# Designing a minibinder for a thiol-disulfide oxidoreductase

A loop phenylalanine stood out at the binding site on this target, a thiol-disulfide oxidoreductase from Micrococcales, possibly shown as a single domain. An 85-residue minibinder met the site with two helices. Binding was never measured; all structures and effects came from computational prediction.

Target: MGTVDAPVTMVVFSDYQCPFCASWSHETLPIMMDYVAEDQLRIEWRDLNVFGPESEQASKAAYAAALQEGFWEYHDELFADGDIRDPAELSEDALVELAADLGLDTEQFTTDMRSDPVAEQILINQQLGTDLGAYSTPSFIVDGQPMVGAQPTEVFVNAVDDALAKTAR

Starting binder: SLEEKLERFIKQFFRQVEFFFEFLPEARETLEAGASGEIHLSDRDRRNILVRFLRKVNVLKTLFEEIQILRPKVAEDRRRRGLPQ

Below, target residues carry a letter and number (F51), while binder residues go by position. Each variant was compared with the baseline, the best design up to that point.

## Variant 1

The replacements were F to R at position 19, N to Q at 48, L to R at 54 and N to G at 58. The old residues touched P53, T130, Y135 and S136, respectively.

Our calculations indicated that this set strongly disfavored complex formation. No reliable binding mode emerged, possibly because charges replaced hydrophobic contacts and glycine weakened the second helix.

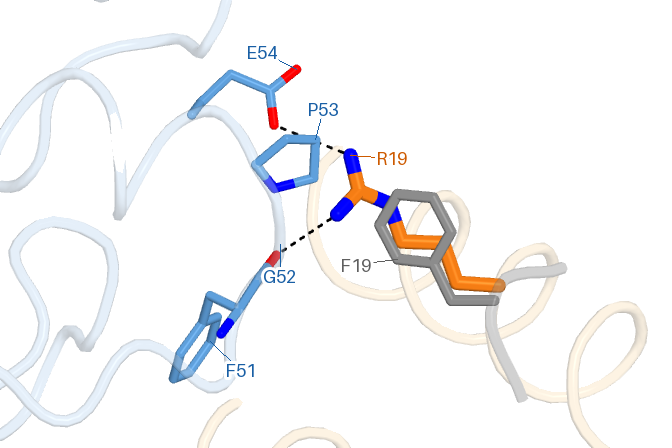
F to R at binder position 19 near target F51, P53 and E54, with the old side chain gray, the new orange and the target blue. These views use one predicted model apiece and draw its polar contacts as dashes; the text goes by what most predictions agree on, which may be fewer bonds.

## Variant 2

Q to W at position 12 accompanied T to L at 62. The glutamine had hydrogen-bonded to Q17; the threonine had touched P19 and F20.

What the pair did, in the model, was sharply reduce binding. The binder's placement became uncertain, perhaps because one or both larger side chains did not fit.

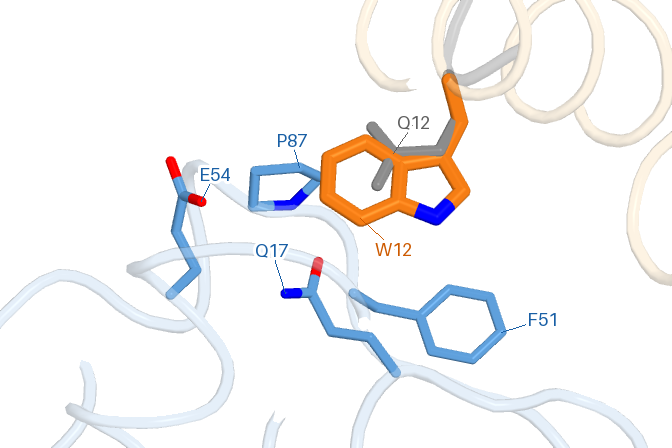
Q to W at binder position 12, with target Q17, F51, E54 and P87.

## Variant 3

This variant combined R to E at position 15, F to L at 19, L to I at 54 and N to L at 58. The originals formed a salt bridge with E54 and touched P53, Y135 and S136, respectively.

The model reported greatly impaired binding. Positions 54 and 58 lay against Y135, but the salt bridge and the P53 contact disappeared. Glutamate was probably repelled by E54.

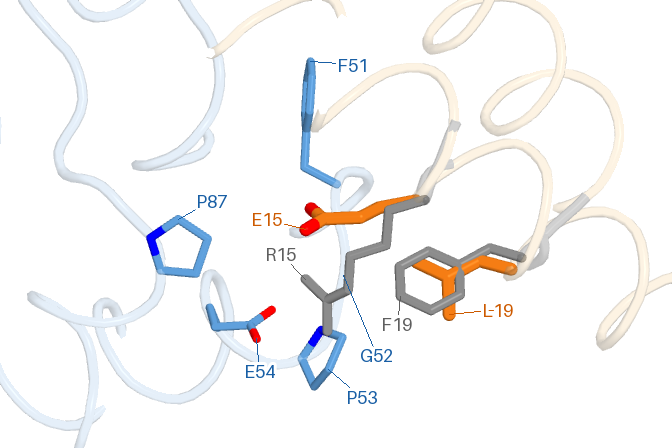
R to E at binder position 15 and F to L at 19, with target F51, P53, E54 and P87.

## Variant 4

S to G at position 1, which had no lasting target contact, joined Q to M at 12, the partner of Q17.

The variant showed a predicted gain in affinity and became the baseline. Methionine nestled against Q17, F51, I84 and P87, while glycine made no steady contact. A flexible hydrophobic chain probably suited this largely nonpolar patch, although neither replacement was tested alone.

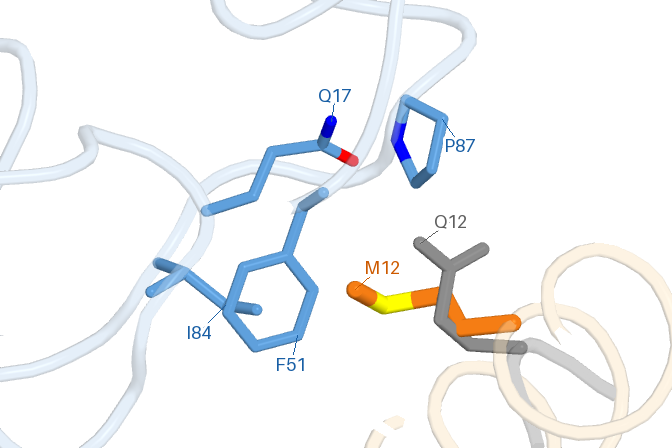
Q to M at binder position 12, with target Q17, F51, I84 and P87.

## Variant 5

M to Q at position 12 came with L to F at 54 and V to M at 59. The methionine had occupied the I84 patch, leucine had touched Y135, and valine V50 and F51.

Calculations indicated that these replacements strongly disfavored the complex, leaving no dependable arrangement. Glutamine had been tolerated originally, so crowding at 54 or 59 may have contributed.

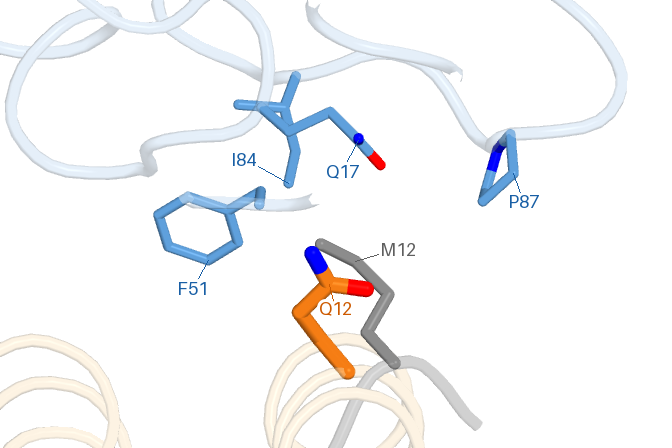
M to Q at binder position 12, with target Q17, F51, I84 and P87.

## Variant 6

L to Y at position 54 and E to G at 66 altered the residues touching Y135 and P19, respectively.

Their predicted effect was to reduce binding. Tyrosine still met Y135, but positions 66 and 62 both lost P19, suggesting that glycine loosened this end of the interface.

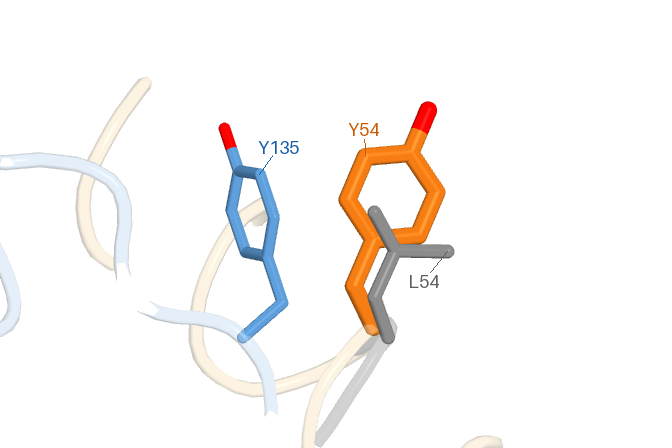
L to Y at binder position 54, with target Y135.

## Variant 7

The replacements were M to G at position 12, F to L at 19, V to I at 51 and L to I at 54. The old residues touched the I84 patch, P53, G133 and Y135, respectively.

The model returned impaired binding. Both isoleucines met Y135 and leucine retained P53, but glycine left the patch empty, the likeliest cause.

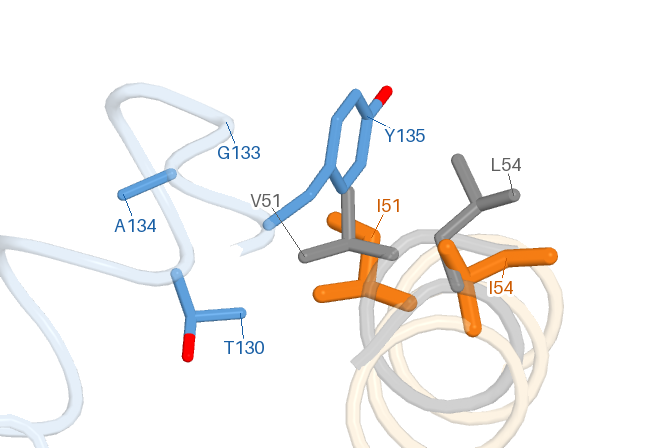
V to I at binder position 51 and L to I at 54, with target G133 and Y135.

## Variant 8

R to Y at position 47 joined L to V at 63 and E to I at 65. Arginine had hydrogen-bonded to the T130 backbone, leucine had touched F51, and glutamate had grazed F20.

Predicted affinity was essentially unchanged, and the baseline stayed. Tyrosine and valine only brushed the target, whereas isoleucine settled against F20, so gains and losses may have cancelled.

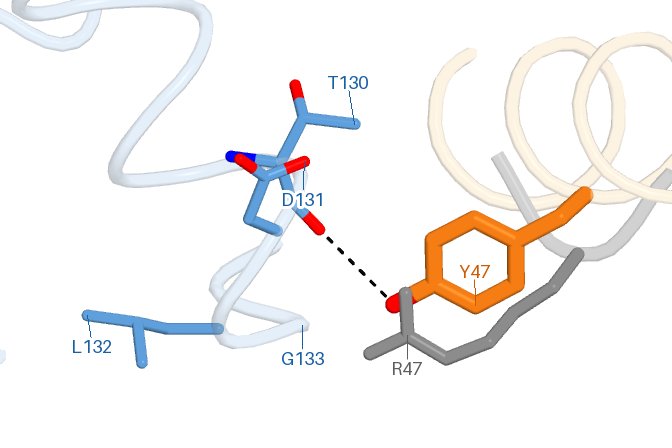
R to Y at binder position 47, with target T130, D131 and G133.

## Variant 9

This variant carried R to D at position 8, F to L at 19, R to W at 55 and V to Y at 59. Position 8 had formed a salt bridge with D86, 19 had touched P53, and 59 V50 and F51. Position 55 had lain against L48, V50 and Y135, hydrogen-bonding to T130 and the A134 backbone.

Our calculations strongly disfavored this complex and could not place the binder reliably. Repulsion from D86 and crowding around V50 were plausible causes.

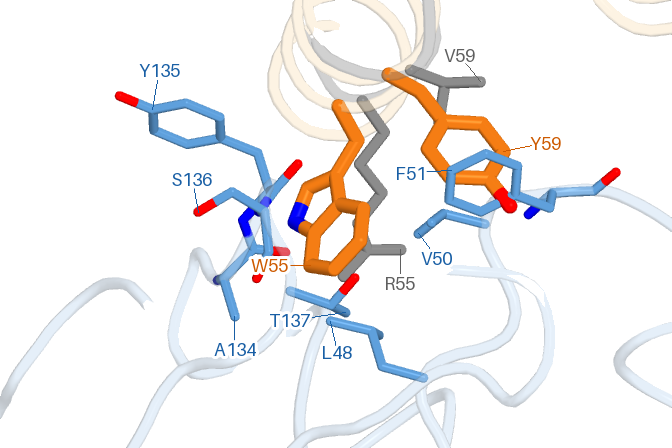
R to W at binder position 55 and V to Y at 59, overlaid on the earlier pose, with target V50, F51 and Y135.

## Variant 10

F to L at position 9 accompanied R to K at 15. Phenylalanine had touched P19 and I84; arginine had paired with E54.

These replacements lowered modelled binding. Leucine only skimmed its partners and lysine lost the salt bridge. Both chemically conservative substitutes apparently lacked the necessary reach.

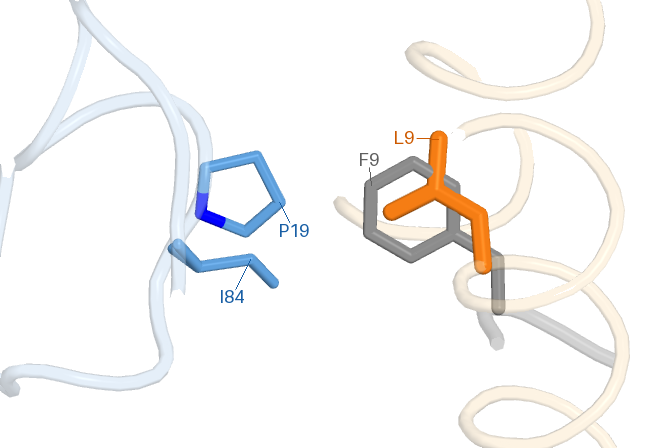
F to L at binder position 9, with target P19 and I84.

## Variant 11

The replacements were V to M at position 51, R to F at 55, V to L at 59 and L to W at 63. The originals lined the target from G133 and Y135 across to V50 and F51.

The prediction was severely impaired binding, with no trustworthy pose. Added bulk may have obstructed the fit, and phenylalanine could not supply arginine's hydrogen bonds.

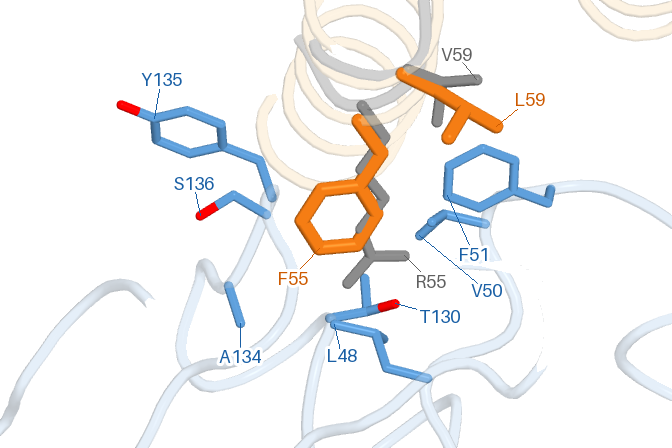
R to F at binder position 55 and V to L at 59, overlaid on the earlier pose, with target L48, V50, F51 and Y135.

## Variant 12

R to Y at position 15 and V to W at 59 changed the partner of E54 and the residue against V50 and F51.

The variant showed a large predicted loss in affinity and no well-defined binding mode. Tyrosine lacked the charge for E54, and tryptophan probably overfilled the valine's space.

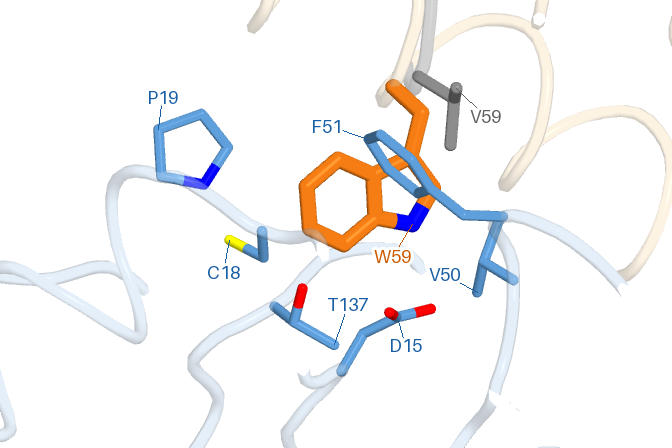
V to W at binder position 59, with target P19, V50, F51 and T137.

## Variant 13

N to H at position 48 joined T to D at 62 and E to Y at 66. The old residues touched T130, both P19 and F20, and P19, respectively.

Calculations indicated that the trio favored complex formation, making it the baseline. Histidine kept T130 and hydrogen-bonded to D131, aspartate retained F20, and tyrosine covered P19 and F20. The new bond and the aromatic contact may both have helped.

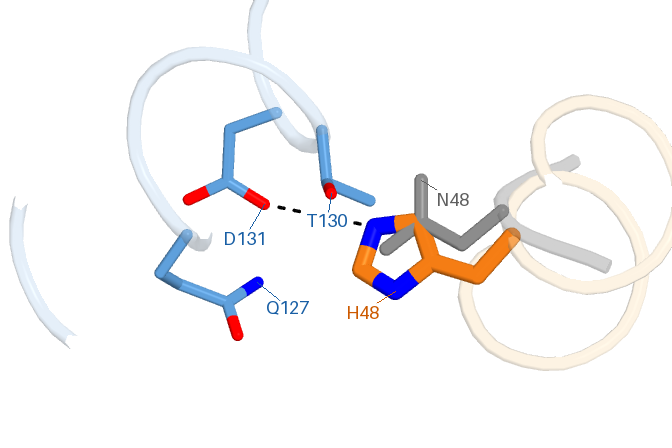
N to H at binder position 48, with target Q127, T130 and D131.

## Variant 14

This variant combined R to N at position 15, F to N at 19, N to Y at 58 and Y to M at 66. The originals engaged E54, P53, S136 and the P19–F20 pair, respectively.

Together they sharply reduced predicted binding. Tyrosine met Y135 and S136, and methionine preserved P19 and F20. Neither asparagine held the target, however, and position 16 lost its side-chain contact with F51, suggesting a loosened first helix.

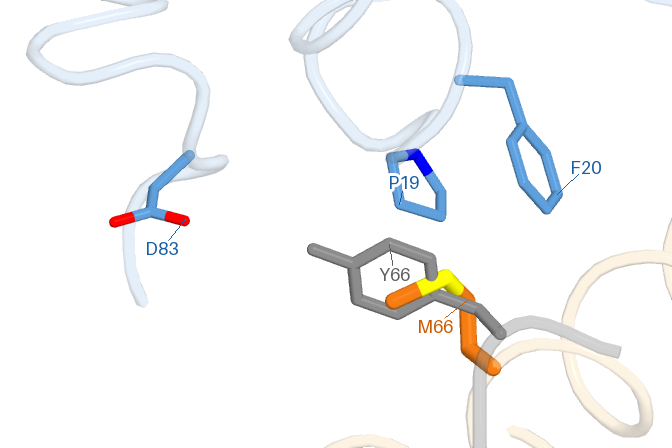
Y to M at binder position 66, with target P19, F20 and D83.

## Variant 15

E to D at position 3 and L to F at 50 changed residues without steady target contacts. L to I at 54 and R to H at 55 changed the neighbors of Y135, with arginine also engaging L48, V50, T130 and A134.

The model reported improved binding, and these replacements were kept. Positions 3 and 50 remained uninvolved, and isoleucine retained Y135. Histidine lost T130 but kept the other contacts, including the A134 backbone hydrogen bond, while position 58 gained one to the Y135 backbone. A compact polar ring may have fitted better, though the contacts did not settle the cause.

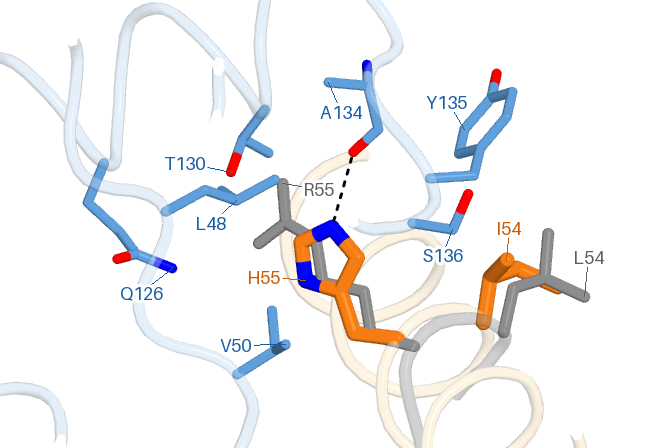
R to H at binder position 55 and L to I at 54, with target L48, V50, A134 and Y135.

## What the target wants

The best design combined variants 4, 13 and 15, and was predicted to bind far better than the start, with a confidently modelled interface.

Final binder: GLDEKLERFIKMFFRQVEFFFEFLPEARETLEAGASGEIHLSDRDRRHIFVRFIHKVNVLKDLFEYIQILRPKVAEDRRRRGLPQ

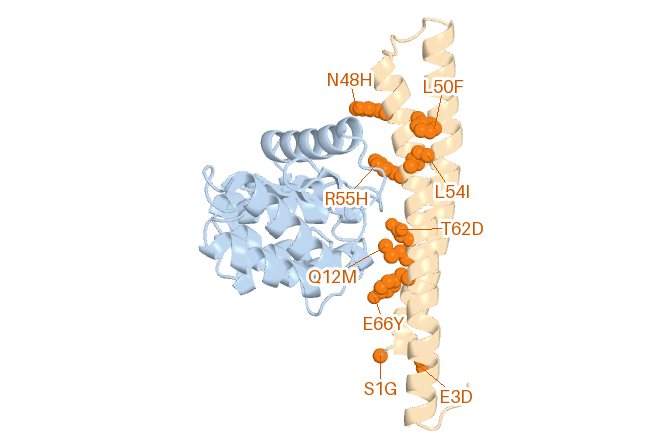
The final complex, with the target pale blue, the binder pale orange and side chains differing from the start as orange spheres.

On the first helix, the predictions favored phenylalanine at 9 against P19 and I84, methionine at 12 beside F51, and phenylalanine at 19 on P53. Positive residues at 5, 8 and 15 matched the acidic rim, particularly arginine opposite E54.

On the second helix, they favored hydrogen-bonding residues at 48, 55 and 58, an aliphatic residue at 54 against Y135, valine at 59 against V50 and F51, and tyrosine at 66 over P19 and F20.

Since replacements always came in groups, these preferences remained inferences. The predictions argued against enlarging position 59, putting phenylalanine or tryptophan at 55, facing the acidic rim with acids, and introducing glycine at helical contact positions.